How does a small helical protein hold on to a surface where greasy side chains lie right beside charged ones? Covering the hydrophobic part is favorable, but it also takes water away from neighboring charges, which then need partners. That was the problem posed by this site on an acetyltransferase from Catenibacterium.

The target had this sequence: MNDTKSDMISGELYQPFSKELYNDRLYCKSLCHELNNLSPLKRDDINLILDKLLNEWNEAFIEQPFHCTYGYNISLGKNFYSKDNLFIDDSGIVSISDNVTIGYNVTILTSVTPTSSQDRAKGLESTLPVRIYEGVCIGSNTVIYPGVKINRESIIELGSVVKDDIPPFVIAGGNPCRVISAIDDKDLMRK

The starting minibinder, 64 residues folded into three helices, had this one: LKERIFELAKQLVLLVLQGKDDSEEFKEIAKEYFRLIDEAGDDPYAEGSEEEMMAFMRAYKAAN

Predicted starting complex, target first:
Amino acid sequence: MNDTKSDMISGELYQPFSKELYNDRLYCKSLCHELNNLSPLKRDDINLILDKLLNEWNEAFIEQPFHCTYGYNISLGKNFYSKDNLFIDDSGIVSISDNVTIGYNVTILTSVTPTSSQDRAKGLESTLPVRIYEGVCIGSNTVIYPGVKINRESIIELGSVVKDDIPPFVIAGGNPCRVISAIDDKDLMRK
Amino acid sequence: LKERIFELAKQLVLLVLQGKDDSEEFKEIAKEYFRLIDEAGDDPYAEGSEEEMMAFMRAYKAAN
């Protein structure tokens, strides 16, 4: 049997209430608590906490408050920016490429509930990874489902529920999130 | 691989510009695009391909 962390990110059924994973979530929550009680002006202190919390990041600016489930399954590319109230359930792997921007109150989910009632009664879960490619812009109040890929340079309108993969260079929105148009080639929209 | 990824991205964008983003052709091209992105790993994009895509879209708009 692989260790519990390996099972969690593999997509196989695993026990989230194992002692190891339970303690990992408590540690993550303690880091998020410390982070969110720092003055936003104390950028060096915030960055030290991000080093402990995240798997990988480079020149990210994360507005407070920020919350995640484990932290160590999150990788951020260069120049990541997110507004207040980002939540990332990184029970599965969450990989975000360079130059991604996220609005207010966005939720990224990776946990999947088994259909077997026996598995649910045991507390078992599985995960599907989320991948957000470079230059993507995610509007406020968006929910991203487990297993979703949002491809290069696409813009997700505020209030969207992204249940399926989004192709590159589009504007998409709604619930379910659907392609609306190609991105605007005018400079005003690229900012 | 990077050139193929870019060519598929152009085809997807063209279909969106034509209002065909719900077509079977779009779905098949998207499936292949996602497969190639997964194969490419951490560097799937040719240098300058973003600007080339924007130029492609501008040329289409000018012609249509």
């Amino acid at each position: 049997m692989n260790d519990t962390k390996s099972d969690m990110i593999s997509g196989e059924l695993y026990q989230p209430f194992s002692k190891e994973l339970y303690n990992d979530r408590l540690y993550c929550k303690s880091l998020c608590h410390e982070l969110n009680n720092l003055s936003p002006l104390k950028r060096d202190d915030i960055n030290l906490i991000l080093d402990k919390l995240l798997n990988e990041w480079n020149e990210a600016f994360i507005e407070q408050p920020f919350h995640c489930t484990y932290g160590y399954n999150i990788s951020l590319g260069k120049n990541f920016y997110s507004k207040d109230n980002l939540f990332i359930d990184d029970s599965g792997i969450v990989s975000i490429s360079d130059n991604v921007t996220i609005g207010y109150n966005v939720t990224i989910l990776t946990s999947v509930t088994p259909t077997s009632s026996q598995d649910r009664a045991k507390g078992l879960e599985s995960t599907l990874p989320v991948r957000i490619y470079e230059g993507v812009c995610i509007g406020s109040n968006t929910v991203i489902y487990p297993g979703v890929k949002i491809n290069r340079e696409s813009i997700i309108e505020l209030g969207s529920v992204v249940k399926d993969d989004i192709p590159p260079f589009v504007i998409a929105g709604g619930n379910p999130c659907r392609v609306i148009s190609a991105i605007d080639d005018k400079d005003l929209m690229r900012k | 691989l990077k050139e193929r990824i870019f060519e598929l991205a152009k085809q997807l964008v063209l279909l969106v510009l034509q209002g065909k983003d719900d077509s079977e052709e779009f779905k098949e091209i998207a499936k292949e695009y996602f497969r190639l992105i997964d194969e490419a790993g951490d560097d799937p994009y040719a240098e300058g391909s973003e600007e080339e895509m924007m130029a492609f879209m501008r040329a289409y708009k000018a012609a249509n």

All structures and effects on binding described here were calculated, and none was measured at the bench.

At the outset, the binder's first helix lay across target P168 and F169 and the strand from V179 to A182. Its second helix met target Y133, K149, N151 and P167, and its third reached R152, E153, F169, I183 and D185. Throughout, residues numbered above 64 belong to the target and the rest to the binder. Each trial was made on the best design so far, the parent, which was replaced only when a variant outranked it.

The first trial combined V16->R with K61->S, and came out far behind in the prediction. V16, on helix 1, had rested against target V179, S181 and A182, while K61 on helix 3 had no consistent partner. The variant could not be placed reliably on the target. A long, charged arginine may have fitted poorly against that strand, though the two mutations were not separated.

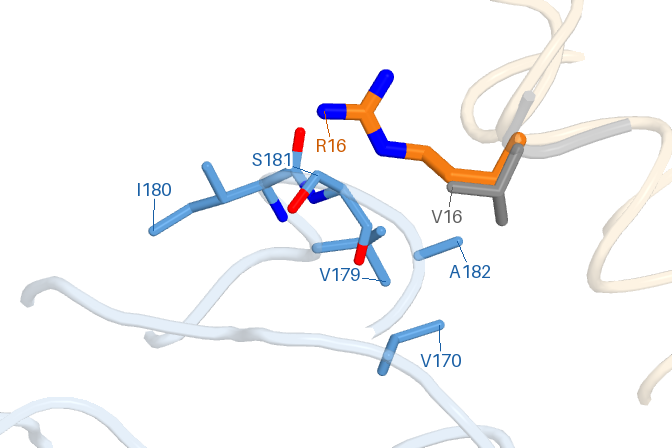
V16->R is overlaid on the parent's pose near target V179, S181 and A182, with the old side chain gray, the new one orange and target residues blue. Each close-up shows one of several predicted models, with close polar atoms joined by dashes; the description keeps to bonds found in a majority of the models.

F26->V with M54->R was predicted to destabilize the complex severely. F26 on helix 2 had covered target P167, and M54 on helix 3 had lain against I183 and D185. No trustworthy binding geometry emerged. Shrinking one hydrophobic side chain and charging another plausibly loosened both helices' hold.

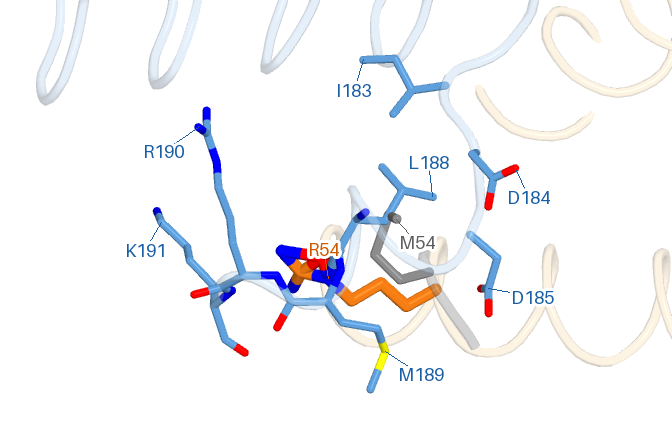
M54->R is shown near target I183, D184 and D185.

With F34->H alone, the modelled interface deteriorated. From helix 2, the phenylalanine had touched target N151, D165 and P167. Histidine reached K149 and hydrogen-bonded to N151, but it left P167, and binder D38 lost its salt bridge to K149. Apparently the new polar bond did not repay those losses.

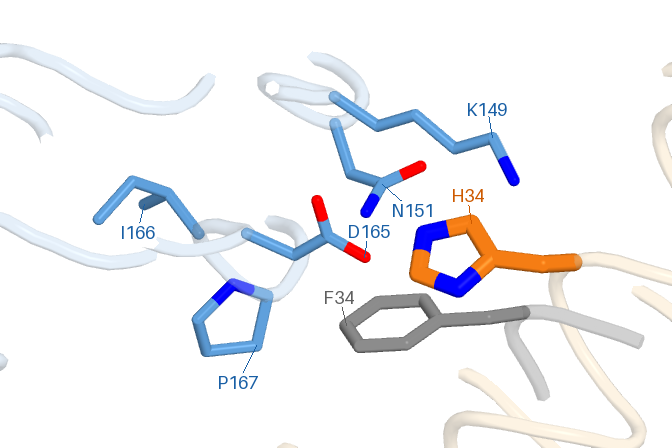
F34->H appears among target K149, N151, D165 and P167.

Next came V16->L with K61->H, a pair predicted to diminish binding sharply. The binder's position became too uncertain to assign contacts. Leucine preserved valine's hydrophobic character, so perhaps the target strand around V179 suited a compact, beta-branched shape. Position 61 had changed too, however, which left the cause open.

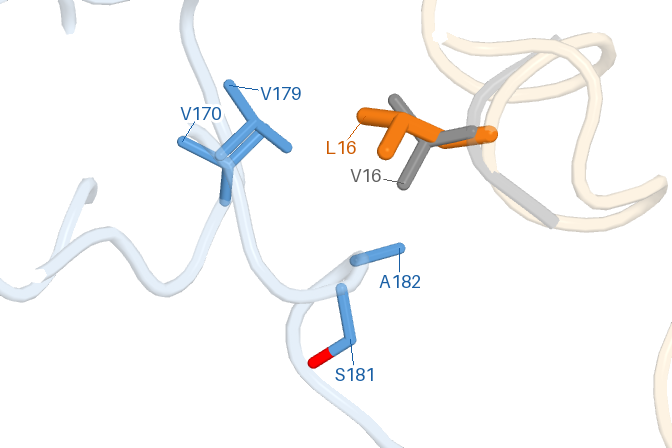
V16->L is drawn beside target V170, V179, S181 and A182.

The fifth trial paired D21->Q with E50->V, and the modelled interface improved greatly. In the loop after helix 1, glutamine kept the contact with target V179 and added a hydrogen bond to the backbone of I180. On helix 3, E50 had held its negative charge close to target E153, whereas neutral valine nestled against R152 and E153. Elsewhere, binder D42 bonded to R131 and P44 met Y133, while S49 lost its hydrogen bond to R152. Relief of repulsion and the new backbone bond were both reasonable explanations, and neither was isolated. This variant became the parent.

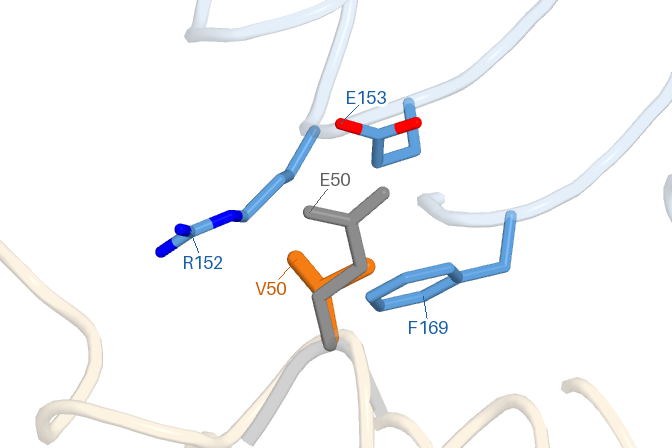
E50->V is shown with target R152, E153 and F169.

A9->L was predicted to be very harmful. The alanine on helix 1 had only grazed target P168, and leucine pressed against both P168 and F169. But over on helix 3, M54 left I183, and K61 lost a salt bridge that it made with D184 in this parent. The extra hydrophobic contact may have come at the cost of seating the rest of the binder.

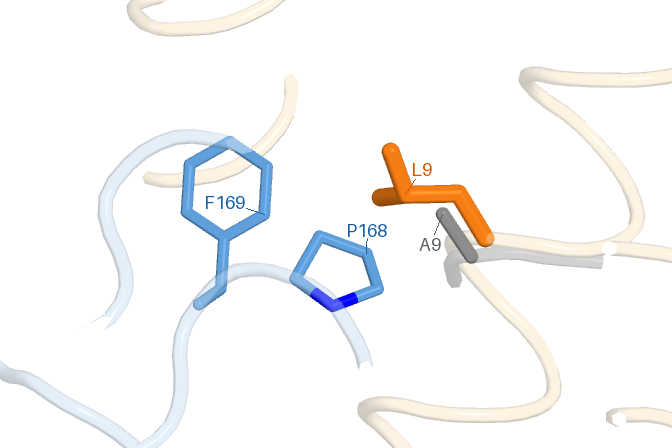
A9->L is seen next to target P168 and F169.

D38->A together with R58->V fell far behind the parent in the prediction. D38 on helix 2 had paired with target K149, and R58 on helix 3 with D185. Neither replacement could form a salt bridge, and no dependable pose was found. Leaving those target charges unanswered probably mattered, although each mutation's share was unknown.

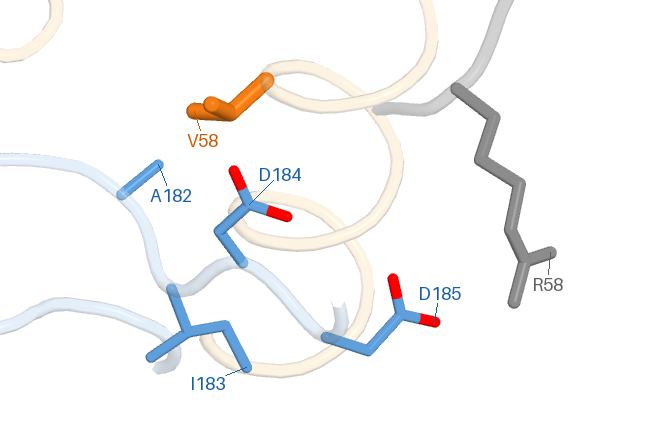
R58->V is superimposed on the parent's pose near target I183, D184 and D185.

The charge reversal R58->E was predicted to be harmless, ranking about level with the parent, which was kept. The glutamate traded the salt bridge with target D185 for one with K186. Because this stretch of the target offered both signs of charge, a flexible side chain could apparently find a partner either way.

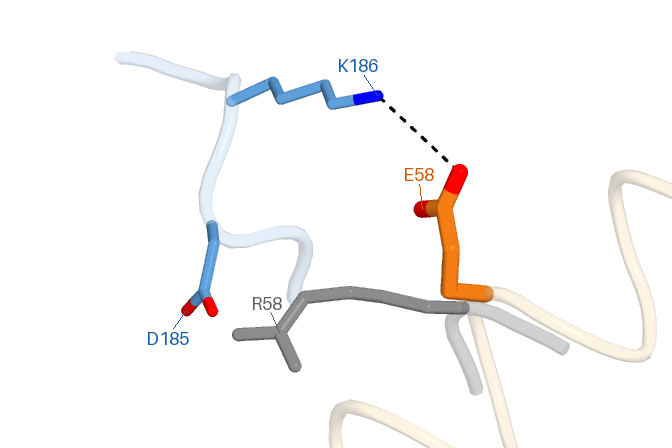
R58->E is drawn with target D185 and K186.

V13->P and M57->L, made together, were predicted to diminish binding. Proline still touched target F169, but leucine only brushed I183, where methionine had sat firmly. Binder Q21 also lost its hydrogen bond to I180. Proline lacks the backbone hydrogen that helices rely on, so distortion of helix 1 was as plausible a cause as the shorter reach from helix 3.

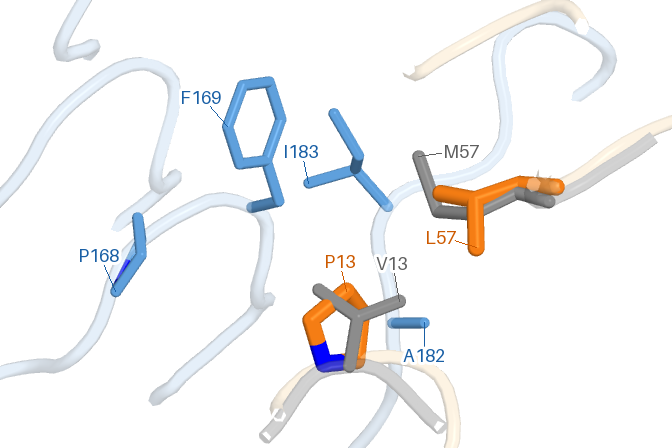
V13->P and M57->L are shown with target P168, F169, A182 and I183.

The tenth trial, F26->S with I37->T, came out behind in the prediction. Both mutations made helix 2 side chains smaller and more polar. Serine gave up target P167, and threonine merely skimmed Y133 and N151, where isoleucine had leaned on Y133. New contacts from binder F34 and Y45 seemingly could not replace that hydrophobic cover.

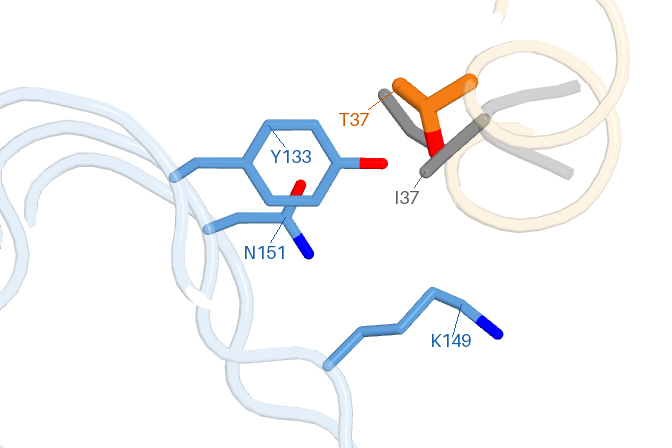
I37->T appears beside target Y133, K149 and N151.

When A9->T was joined by Q21->Y, the modelled interface deteriorated badly. Threonine reached target P168 and F169, and tyrosine stayed on V179, but the hydrogen bond to the I180 backbone disappeared, as did the bonds from binder D42 to R131. Either losing the glutamine amide or adding uncharged bulk at position 9 could have been responsible.

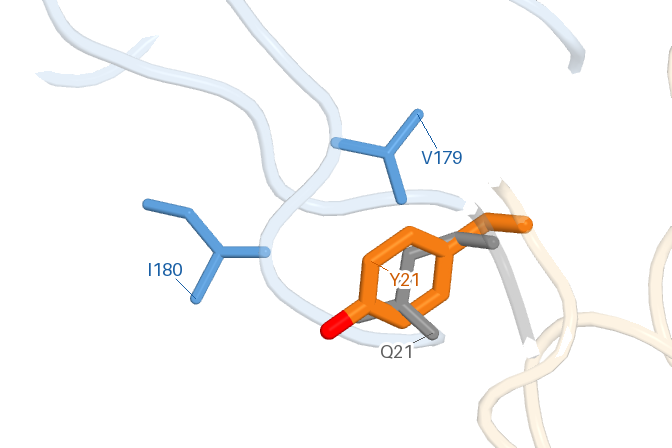
Q21->Y is pictured with target V179 and I180.

M54->L with A63->K left predicted binding essentially unchanged, and neither was carried forward. Leucine settled against target L188 in place of I183, exchanging one hydrophobic neighbor for another. Position 63, near the end of helix 3, had no lasting contact with the target before or after.

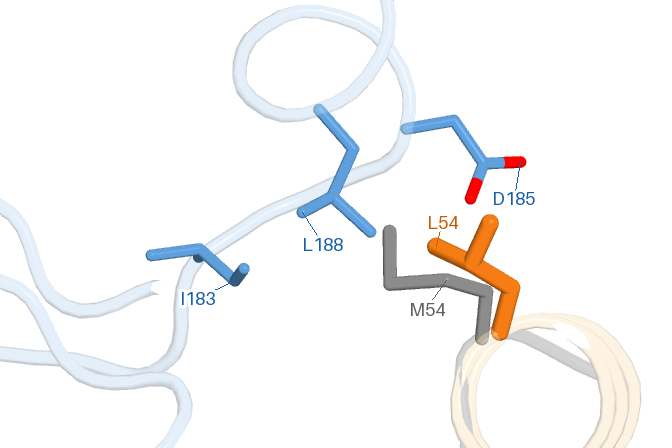
M54->L is shown among target I183, D185 and L188.

A9->E was predicted to boost binding. Where alanine had scarcely reached target P168, glutamate lay along P168 and F169 and formed a salt bridge with R152. Its methylene groups presumably suited the rings while its carboxylate answered the nearby charge. Binder S49 regained its hydrogen bond to R152 and M54 met F169, although D42 and P44 let go of R131 and Y133. This variant took over as the parent.

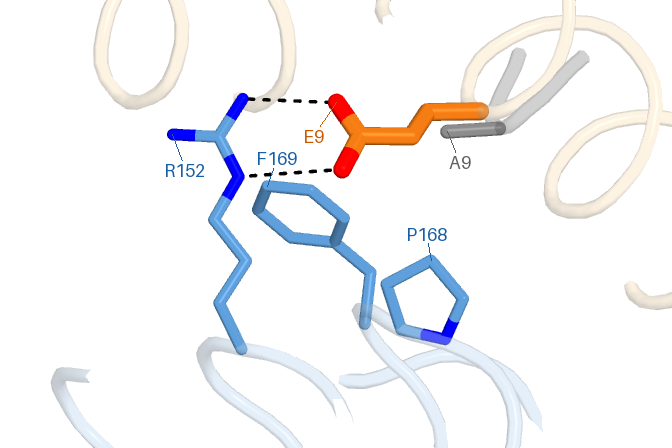
A9->E is drawn with target R152, P168 and F169.

F26->Y with I37->F was predicted to destabilize the complex strongly. The larger side chains kept the same target partners, P167 and Y133 respectively, while binder E9 slipped off F169. Crowding along helix 2 was conceivable, but the contacts did not explain so large a drop.

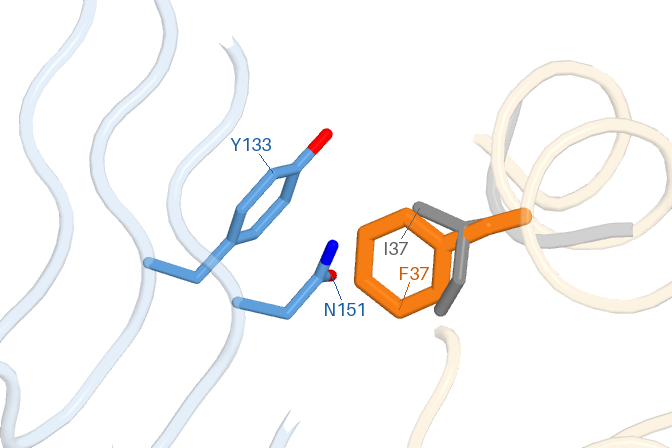
I37->F is seen near target Y133 and N151.

Y33->W put the design far behind in the prediction. Like tyrosine, tryptophan touched target N151 and P168. Its neighbors on helix 2 were disturbed, however: F34 came away from I166 and P167, and D38 lost its salt bridge with K149. The bigger ring may have kept its own place by displacing theirs.

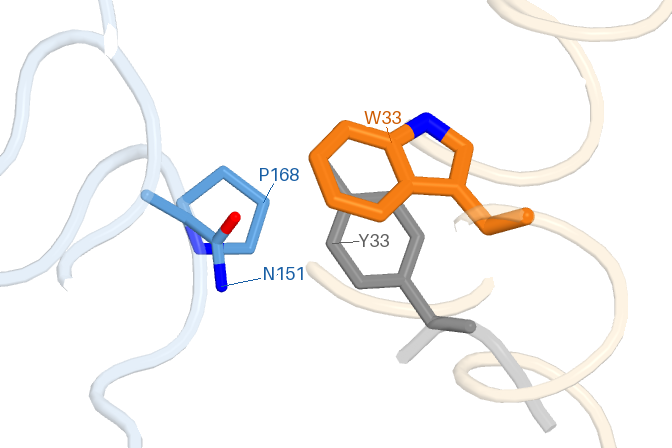
Y33->W is shown alongside target N151 and P168.

The combination of M54->I and K61->H was predicted to be highly harmful. M54 had spanned target F169, I183 and D185, and K61 had paired with D184. Neither new residue held a steady contact, the binder shifted, and R58 lost its bridge to D185. Much of helix 3 thus came loose, possibly through isoleucine's shorter, branched shape, the missing lysine charge, or both.

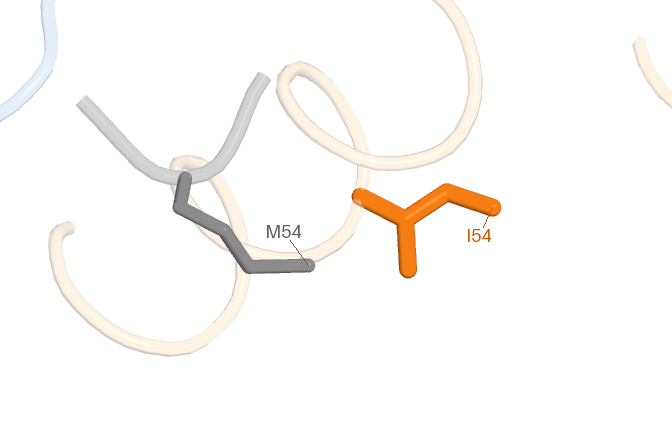
M54->I is shown with the parent laid onto the new pose and no target residue near enough to draw.

E9->D, which removed a single methylene, was predicted to diminish binding greatly. Aspartate kept the salt bridge with target R152 but no longer lay on P168 and F169, and binder M54 left I183. Leucine had earlier offered packing without charge, and aspartate now offered charge without packing. The likely lesson was that improving on alanine here took both.

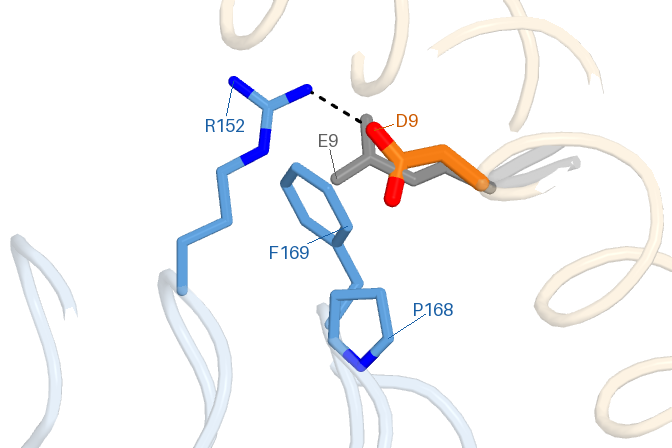
E9->D is pictured beside target R152, P168 and F169.

The best design overall therefore carried A9->E, D21->Q and E50->V. It came out far ahead of the start in the prediction, with a confidently modelled interface.

Its sequence was: LKERIFELEKQLVLLVLQGKQDSEEFKEIAKEYFRLIDEAGDDPYAEGSVEEMMAFMRAYKAAN

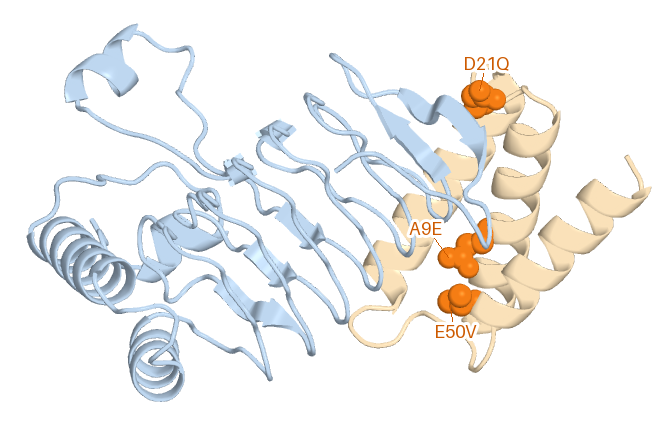
The whole final complex is shown with the target pale blue, the binder pale orange and the side chains from A9->E, D21->Q and E50->V as orange spheres.

So what did this target want from a binder? The predictions favored a closely fitted hydrophobic center: binder L12, F26, Y33 and F34 over target P167 and P168, V13, M53 and M54 around F169, and M54 and M57 on I183. A small V16 against the strand and an aliphatic I37 on Y133 flanked it. Many of these positions were changed only in pairs, or never, so their individual needs remained inferences.

Around that center, the predictions favored side chains matched to the local polar groups. The clearest case was glutamate at position 9, long enough to cover the target's rings and pair with R152. Glutamine at 21, bonding to the I180 backbone, and a neutral residue at 50, beside E153, were favored together. Salt bridges from binder D38, R58 and K61 to target K149, D185 and D184 completed the rim, with position 58 tolerating either charge. What the predictions argued against was an acid facing E153, stripping charges from the rim, proline within helix 1, and making the central side chains bulkier, much smaller or more polar.